# Recognition of phosphinothricin acetyltransferase by a nanobody

A tryptophan set among phenylalanines in a loop was the most distinctive residue of this site on phosphinothricin acetyltransferase, from an Anaerolineae bacterium. The binder was a nanobody of 126 residues. All structures and effects on binding described here were computational predictions, not measurements.

Target sequence: MTAAEQHSFSLQAQVRFRTAIREDLPKLEWGGEYLHFRRVFQRTYEEQIAGDRLMLVADFNGFPIGQIFIQLQSLDRMFWDFRKRGYFYSLRVMEPFRGLGLGTALLEEAESILQERNYHMVTIAAAKENARARRLYERCGYRVVSEDAGRWSYIDHEGVTRYVHEPCWILEKNLRPPR

Starting nanobody: EVQLLESGGGLVQAGDSLRLSCAASGRTSRIVVMGWFRQAPGKEREFVAAIKWSGGSTYYADSVKGRFTISRDNAKNTVYLQMNSLKPEDTAIYYCAAARASDYQDGPIRSYKIYWGQGTQVTVSS

Folding the sequences together gives this model.
């Protein structure tokens, strides 16, 4: 009788999806794990105020335990396709909250926001070494369409340029399938 | 920031020609494509023509192919739309647009910002 020998609790937590406010930015450093992105978060927030990006967060009791960022103007190589195209990036879930479906929920909420804004397509990148992320995106209806060398850079919290080389798959999803 | 200044609009008769100009100023070094869109009263803004800044490839909406020609003058940061054989259906406000690659990149996919001119009216009477 294994049930009589084990004790467990179920806890219910409410997580609210919302756009970031200025007060979230230090919290998104997650206790220093993402300190090096301090200036990136500030710049991204300024671009949200300008209407060019959205910083979507998963809010647990006023603390952002997950995020996904959205570029609202992402042109693919064919600039003449008037279908709106978005780009999702920086999907993260704080380590204690992983494995609960929150990453999928963030992704689906971001897709819903773009659908409400009449976007046709969205793109996301998955590092080639991160097969888990690729499998998640594929389960959510994304398909690999190309690759990228993943070379980019940012200014860290100390003003130092940091260079990234993270080869990745580029995946797409059609947000407005045919009727 | 990029400023786009259109000129060359006006009132003409069906069959006439017009040439629109769009001069780009400001932070133009990362412009990758420029083009023209138009909006008739009560209709959505629609694509007309575009030209890539590198290589010069051109693209046209089906409704204007063979009648309109887009070109550029790199020295002046200017694009032109030569509109021949104008029809009353071409009546619209014509907007210049430029896509500029962001100076700021925080991921593998480059972001772009679209800049729009204020528009120039083209009216084609029958």
């Amino acid at each position: 009788m294994t049930a009589a020998e084990q004790h467990s609790f179920s806890l219910q937590a409410q997580v609210r999806f919302r756009t970031a406010i200025r007060e979230d930015l230090p919290k998104l450093e997650w206790g220093g794990e993402y300190l090096h992105f301090r200036r990136v978060f500030q710049r991204t927030y300024e671009e949200q105020i300008a209407g060019d990006r959205l910083m979507l967060v998963a809010d647990f009791n006023g603390f952002p335990i997950g995020q996904i960022f959205i570029q609202l103007q992402s042109l693919d190589r064919m600039f003449w396709d008037f279908r709106k195209r978005g780009y999702f990036y920086s999907l993260r879930v704080m380590e204690p909250f992983r494995g609960l479906g929150l990453g999928t929920a963030l992704l689906e909420e971001a897709e819903s926001i773009l659908q409400e804004r009449n976007y046709h397509m969205v793109t996301i990148a998955a590092a080639k070494e991160n097969a888990r992320a690729r499998r998640l995106y594929e389960r959510c209806g994304y398909r690999v369409v190309s690759e990228d060398a993943g070379r980019w850079s940012y200014i860290d919290h100390e003003g130092v340029t940091r260079y990234v080389h993270e080869p990745c798959w580029i995946l797409e999803k059609n947000l407005r399938p045919p009727r | 920031e990029v400023q786009l200044l259109e000129s060359g609009g006006g009132l003409v008769q069906a069959g006439d020609s017009l040439r629109l100009s769009c001069a780009a100023s400001g932070r133009t070094s990362r412009i990758v494509v420029m083009g023209w869109f138009r909006q008739a009263p009560g209709k959505e803004r629609e694509f007309v023509a575009a030209i890539k800044w590198s290589g010069g490839s051109t693209y046209y909406a089906d409704s204007v192919k063979g009648r309109f020609t887009i070109s550029r003058d790199n020295a002046k940061n200017t694009v032109y739309l030569q509109m021949n054989s104008l029809k009353p259906e071409d009546t619209a406000i014509y907007y210049c647009a430029a896509a500029r690659a962001s100076d700021y990149q925080d991921g593998p996919i480059r972001s772009y910002k679209i800049y729009w001119g204020q528009g120039t009216q083209v009216t084609v009477s029958s």

Residues are numbered sequentially along each chain, not by an antibody convention. In the starting model, the target's Trp80 met the binder's Val33, Lys52 and Tyr59, from the first two binding loops, CDR1 and CDR2. The third loop, CDR3, lay across target strands bearing Gln71, Gln73, Tyr87, Tyr89 and Trp152. Each mutant was compared with its parent sequence, the best design up to that point.

## Ser111Tyr

The Ser111Tyr mutant was predicted to keep its affinity. In CDR3, the serine had rested against the target's Gln71, and the larger tyrosine also reached Asp52 and Gln73. Meanwhile, the binder's Lys52 lost contact with the target's Trp80. The wider reach brought no evident net benefit, and serine stayed.

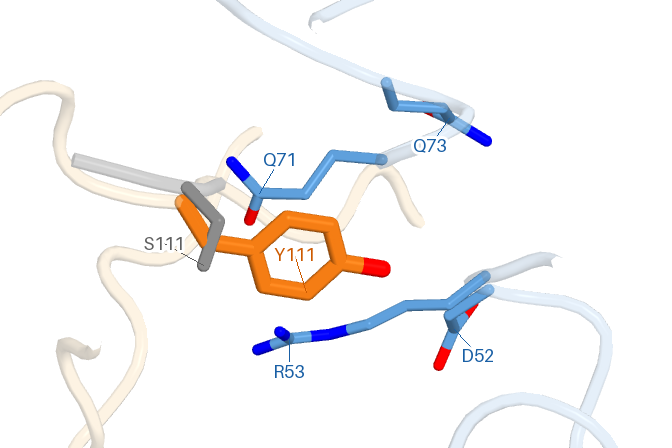
Ser111Tyr is shown with the old side chain in gray, the new in orange, and target residues Asp52, Arg53, Gln71 and Gln73 in blue. Throughout, dashed lines are the polar contacts of just the one model drawn; the discussion ignores those that don't recur across predictions.

## Asp106Asn + Gly107Thr

With Asp106Asn + Gly107Thr, predicted binding moved upward. In CDR3, Asp106 had formed a salt bridge with the target's Arg53 and a hydrogen bond to its Tyr89, whereas the neutral asparagine only hydrogen-bonded to Arg53. Gly107 had merely grazed the target, but threonine hydrogen-bonded to its Gln71 and lay against its Tyr87 and Tyr89.

Threonine's hydroxyl and methyl groups plausibly suited this polar and aromatic patch, although neither mutation was tested alone. Both entered the parent sequence.

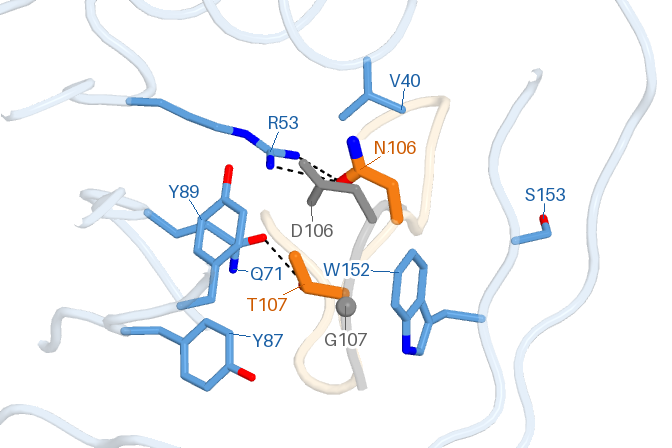
Asp106Asn + Gly107Thr is shown with target residues including Arg53, Gln71, Tyr87 and Tyr89.

## Thr107Asp + Arg110Gly

The computed effect of Thr107Asp + Arg110Gly on binding was strongly detrimental. The mutant could not be placed reliably on the target, so only the old contacts offered clues. Aspartate may have forced a charge against the target's Tyr87 and Tyr89, while glycine may have loosened the CDR3 backbone where it bonded to the target's Leu75. The pair was discarded.

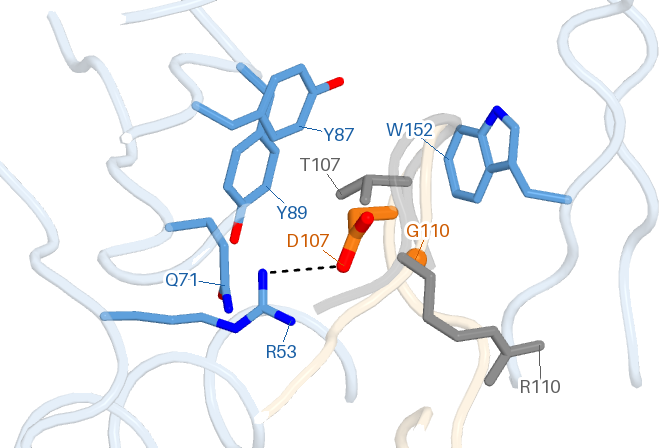
Thr107Asp + Arg110Gly is shown with the target's Arg53, Gln71, Tyr87, Tyr89 and Trp152.

## Ala98Gln + Ser111Asp

With Ala98Gln + Ser111Asp, the nanobody ranked far below the parent sequence in predicted binding. Ala98, at the base of CDR3, had made no consistent target contact, and Ser111 had only brushed the target's Arg53, Gln71 and Gln73. No dependable complex emerged, and those sparse contacts did not explain the loss. Neither mutation was kept.

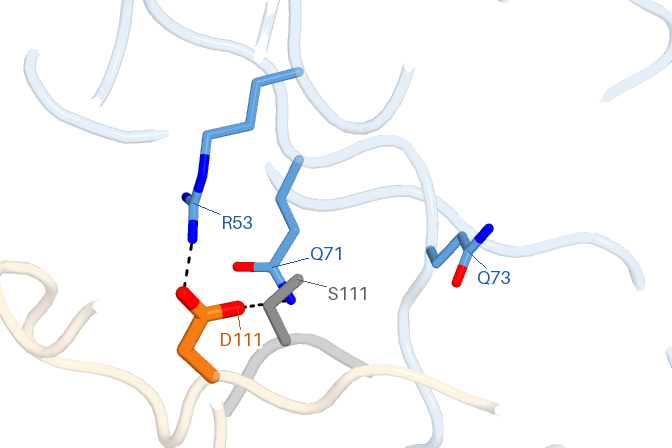
Ser111Asp is shown beside the target's Arg53, Gln71 and Gln73.

## Ala50Val

The Ala50Val mutant was expected to retain about the same affinity. Alanine at this CDR2 position had no lasting contact with the target, while the bulkier valine reached its Trp80. Elsewhere, the binder's Ser111 settled against the target's Gln71, but its Val33 parted from the target's Phe79. These changes may have offset one another, and alanine remained.

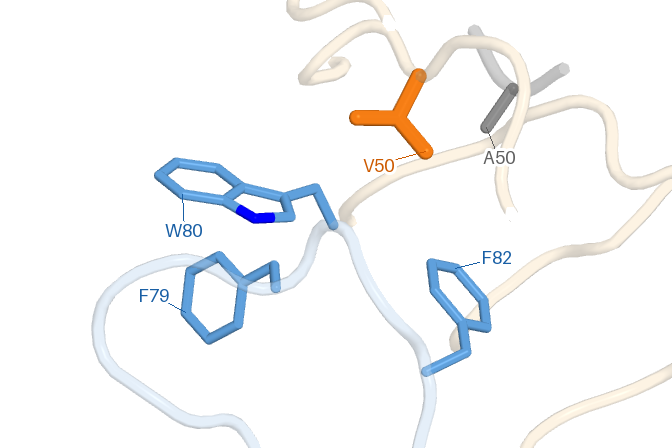
Ala50Val is shown near the target's Phe79, Trp80 and Phe82.

## Tyr59His

For Tyr59His, modelled binding showed no clear shift in either direction. In this parent sequence, Tyr59 did not engage the target steadily. Histidine touched the target's Trp80, as did the binder's Lys52, while the binder's Ile114 left the target's Gln73. A smaller aromatic ring appeared acceptable but was not adopted.

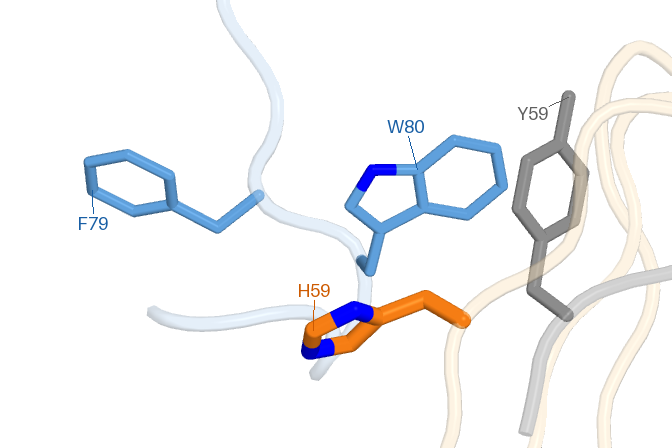
Tyr59His is shown with the target's Phe79 and Trp80.

## Thr107Phe + Lys113Arg

The predicted effect of Thr107Phe + Lys113Arg on binding was severely detrimental, and no reliable arrangement of the complex was found. Phenylalanine lacked the hydroxyl with which Thr107 could bond to the target's Gln71, and it may have crowded the nearby tyrosines. Arginine preserved the charge of Lys113, which had paired with the target's Asp52, but altered its shape. The two effects could not be separated, and both mutations were dropped.

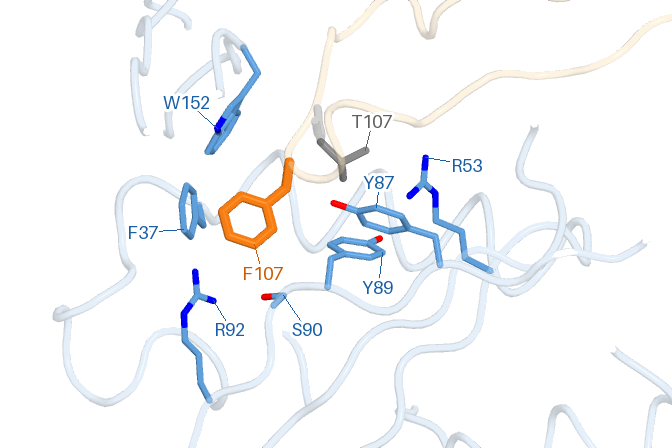
Thr107Phe is shown among target residues including Arg53, Tyr87, Tyr89 and Trp152.

## Ala98Ser + Ala99Val

With Ala98Ser + Ala99Val, the nanobody was predicted to rank below the parent sequence as a binder. Neither alanine had held a steady target contact, and the mutant's placement was uncertain, so contacts gave no explanation. Larger side chains may have disturbed the base of CDR3. Both alanines were retained.

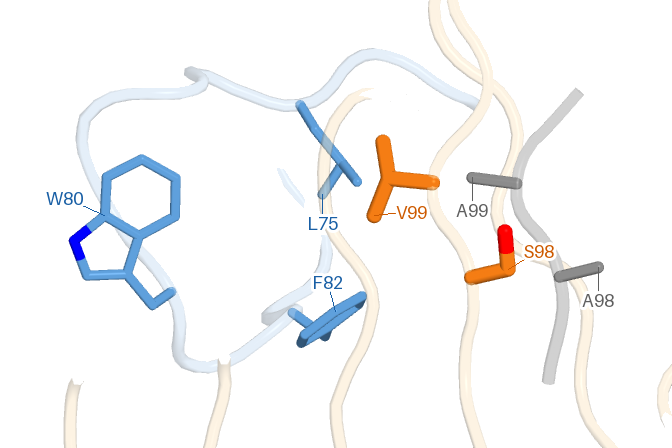
Ala98Ser + Ala99Val is shown with the target's Leu75, Trp80 and Phe82.

## Pro108Leu

The Pro108Leu mutant suffered a large loss of predicted affinity. The compact CDR3 proline had leaned against the target's Trp152, whereas the leucine mutant yielded no trustworthy complex. A longer, branched side chain may have been difficult to accommodate there. The parent sequence was unchanged.

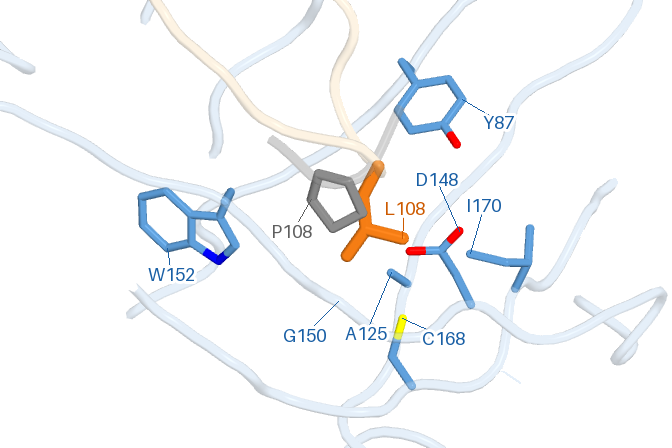
Pro108Leu is shown with target residues including Tyr87, Gly150, Trp152 and Cys168.

## Arg110Gln + Tyr112Leu

With Arg110Gln + Tyr112Leu, computed binding moved sharply upward. The binder's Gln110 preserved arginine's main-chain hydrogen bond to the target's Leu75 and also nestled against that residue. Like the tyrosine before it, Leu112 covered the target's Gln73, Ser74 and Leu75, but it added contact with Phe79 and a main-chain hydrogen bond with Gln73. The binder's Pro108, Ser111 and Lys113 gained contacts too.

Leucine may have let CDR3 sit closer to the target's backbone, and removing a positive charge may also have helped. The credit belonged to the pair, which was carried forward.

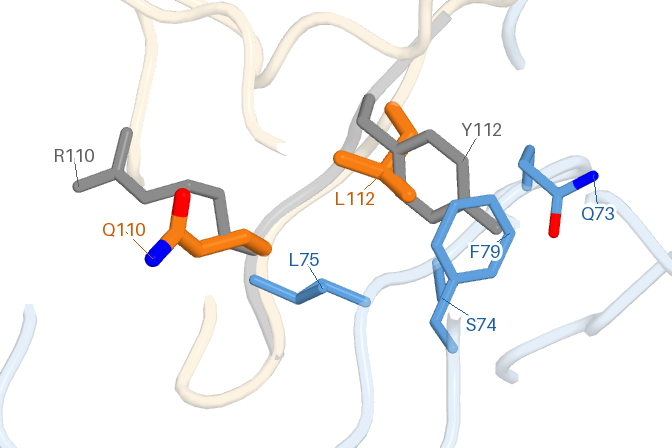
Arg110Gln + Tyr112Leu is shown alongside the target's Gln73, Ser74, Leu75 and Phe79.

## Gln105Lys

The modelled effect of Gln105Lys on binding was favorable. This CDR3 glutamine had only skimmed the target's Trp152 and Ser153. Lysine hydrogen-bonded to the backbone of the target's Arg151, and its own main chain paired with that of Ser153. The binder's Ser111 also gained a hydrogen bond to the target's Arg53, while Pro108 exchanged the target's Gly150 and Cys168 for Tyr87.

No new salt bridge appeared, so better anchoring along the target strand seemed a likelier cause than charge pairing. Lys105 joined the parent sequence.

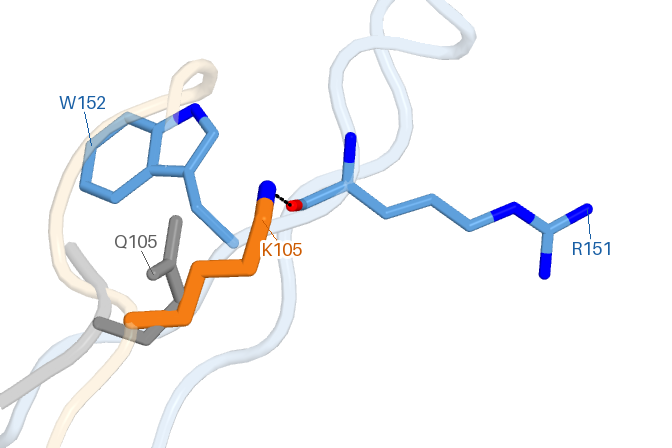
Gln105Lys is shown next to the target's Arg151 and Trp152.

## Tyr59Asp + Ile109Leu

With Tyr59Asp + Ile109Leu, expected binding fell far below that of the parent sequence. Aspartate still touched the target's Trp80, but offered a small charged group in place of a ring. At binder position 109, leucine kept the backbone hydrogen bond to the target's Gln71 and the contact with Tyr87, yet traded hydrophobic Ile170 for polar Ser74. Hydrogen bonds from the binder's Lys52 and Ser111 also disappeared. Either mutation could have been responsible, and both were rejected.

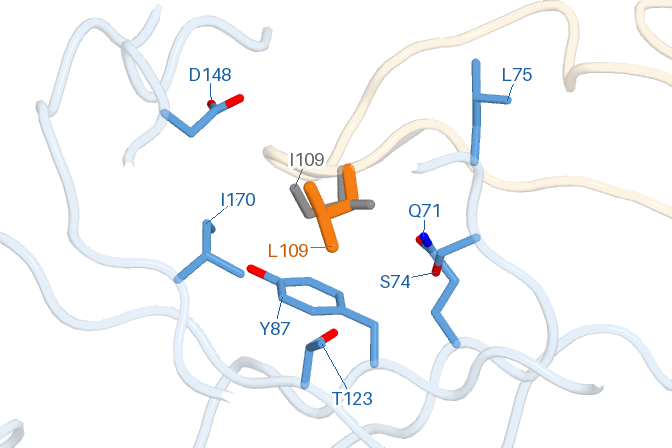
Ile109Leu is shown with target residues including Gln71, Ser74, Tyr87 and Ile170.

## Pro108Leu revisited

Made in the updated parent sequence, the Pro108Leu mutant again lost much of its predicted affinity and was set aside. Proline had contacted the target's Tyr87 and Trp152, while leucine contacted Gly150 and Trp152. Farther away, the binder's Ile109 left the target's Ile170, Ala99 left Phe79, and Lys52 lost its hydrogen bond to the target's Arg77 backbone. Such scattered losses suggested that extra bulk had shifted the seating of the nanobody.

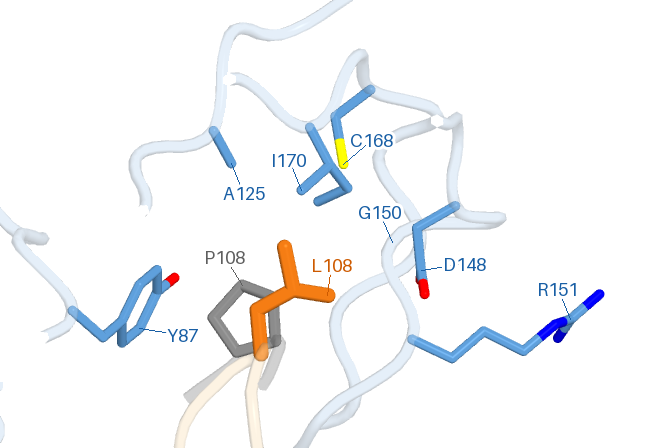
Pro108Leu is shown among target residues including Tyr87, Asp148, Gly150 and Ile170.

## Tyr59Asn

For Tyr59Asn, the direction of predicted binding was downward. Asparagine remained against the target's Trp80, now joined by the binder's Ser57. However, the binder's Lys52 and Ser111 lost their hydrogen bonds to the target's Arg77 and Arg53, respectively. Together with the earlier tolerance of histidine, this suggested that an aromatic ring made a better partner for Trp80. Tyrosine was kept.

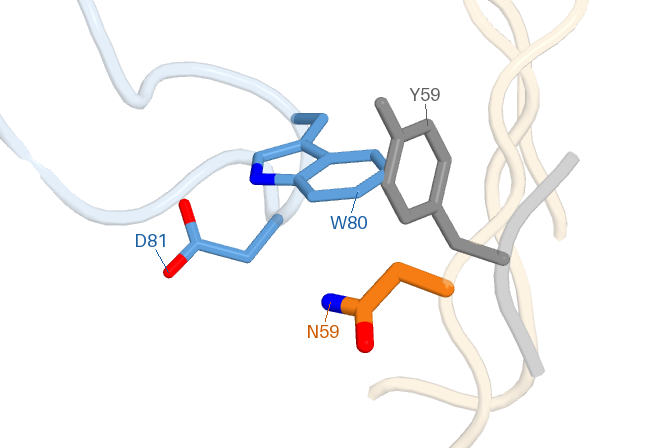
Tyr59Asn is shown beside the target's Trp80 and Asp81.

## Gln110His + Lys113Leu

The computed effect of Gln110His + Lys113Leu on binding was highly unfavorable. Histidine reproduced glutamine's contacts with the target's Leu75. Leucine, being uncharged, could not replace lysine's salt bridge to the target's Asp52 and scarcely reached that residue. The binder's Ile109 also separated from the target's Ile170. The missing salt bridge was a plausible cause, although no single mutant confirmed it, and the pair was not retained.

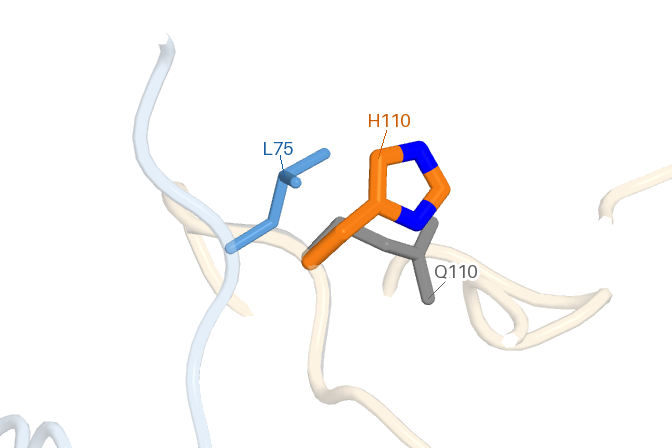
Gln110His is shown with the target's Leu75.

## Tyr59Phe + Pro108Leu

With Tyr59Phe + Pro108Leu, the nanobody ranked far beneath the parent sequence in modelled binding. Phenylalanine maintained contact with the target's Trp80, while leucine again exchanged the target's Tyr87 for Gly150. The binder's Ile109 lost touch with the target's Ile170, and its Ser111 no longer bonded to Arg53. Pro108Leu alone had produced a large decline, so the effect of phenylalanine remained unresolved. Neither mutation was carried forward.

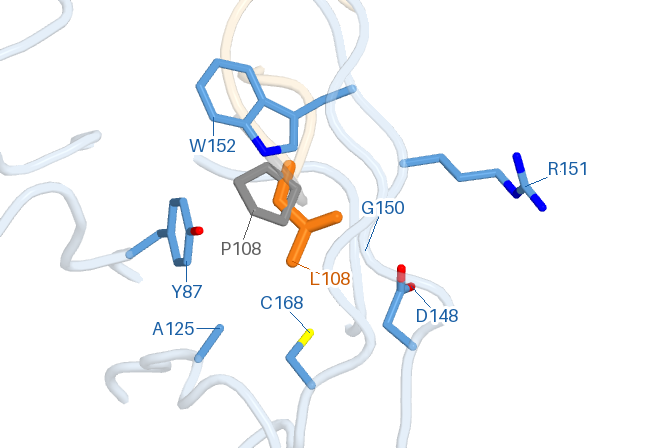
Pro108Leu is shown near target residues including Tyr87, Gly150, Arg151 and Trp152.

## Val33Ser

The Val33Ser mutant was predicted to lose affinity. From CDR1, valine had touched the target's Phe79, Trp80 and Phe82, but serine reached only Phe82. The binder's Phe47 and Ala50 gained contacts, while its Lys52 and Tyr104 lost theirs with the target's Arg77 and Arg43. A small polar side chain was probably a poor match for the aromatic cluster, and valine stayed.

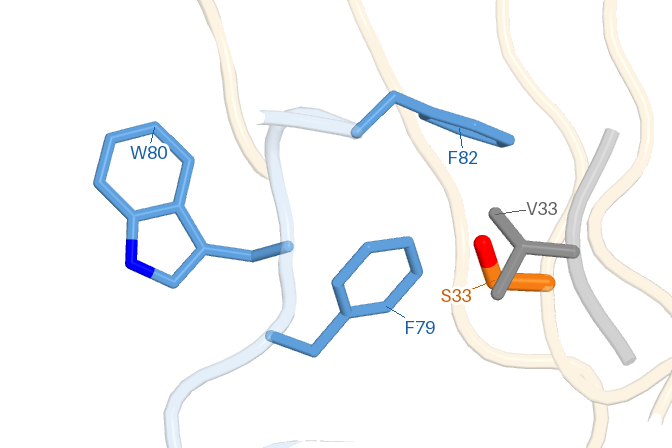
Val33Ser is shown with the target's Phe79, Trp80 and Phe82.

## Pro108Ser

With Pro108Ser, predicted binding shifted upward. Proline had pressed against the target's Tyr87 and Trp152, whereas serine only lightly touched these residues and Asp148, Gly150 and Arg151. The contacts did not account for the gain. Given the results with leucine, a small side chain may have eased crowding, or serine may have relaxed the loop. The mutation was kept.

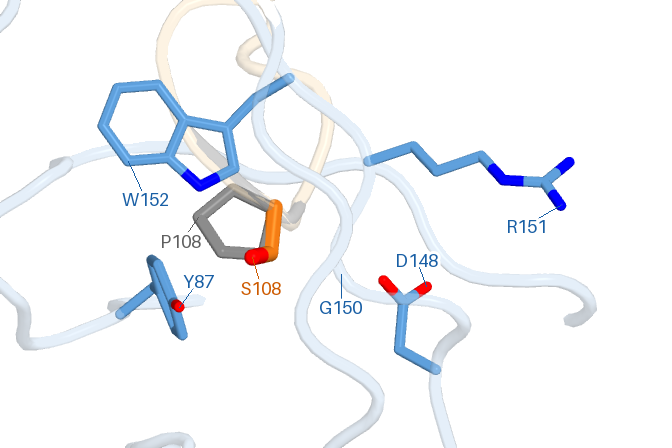
Pro108Ser is shown with the target's Tyr87, Asp148, Gly150, Arg151 and Trp152.

## The resulting nanobody

The best design combined Gln105Lys + Asp106Asn + Gly107Thr + Pro108Ser + Arg110Gln + Tyr112Leu, all in CDR3. It ranked far above the starting nanobody in predicted binding, and its interface was modelled with confidence.

Final sequence: EVQLLESGGGLVQAGDSLRLSCAASGRTSRIVVMGWFRQAPGKEREFVAAIKWSGGSTYYADSVKGRFTISRDNAKNTVYLQMNSLKPEDTAIYYCAAARASDYKNTSIQSLKIYWGQGTQVTVSS

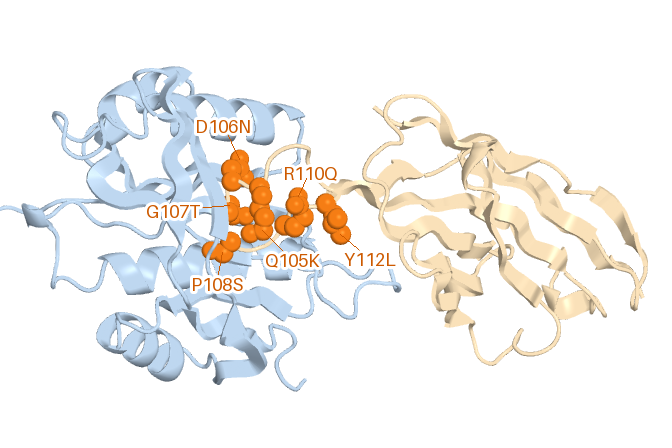
The final complex is shown with the target in pale blue, the binder in pale orange, and side chains that differ from the start as orange spheres.

## What the target favored in a binder

The predictions favored a CDR3 fastened by main-chain hydrogen bonds, from the binder's Lys105, Gln110 and Leu112 to the target's Ser153, Leu75 and Gln73, respectively. Within that stretch, they favored neutral polar side chains at 106 and 107, with asparagine facing the target's Glu47 and Arg53 and threonine facing Gln71 and Tyr89. Small serine suited position 108. The best design also retained hydrophobic Ile109 against the target's Tyr87 and Ile170, and positive Lys113 opposite Asp52, although these positions were varied only in double mutants.

At the target's aromatic loop, the predictions favored nonpolar valine at binder position 33 and an aromatic ring at 59, with small polar replacements faring worse. The clearest mutation to avoid was leucine at 108. Charge or bulk at 107 and larger residues at 98 and 99 were also suspect, on the evidence of paired mutations. Simply adding contact area, as at 50 and 111, brought no predicted gain.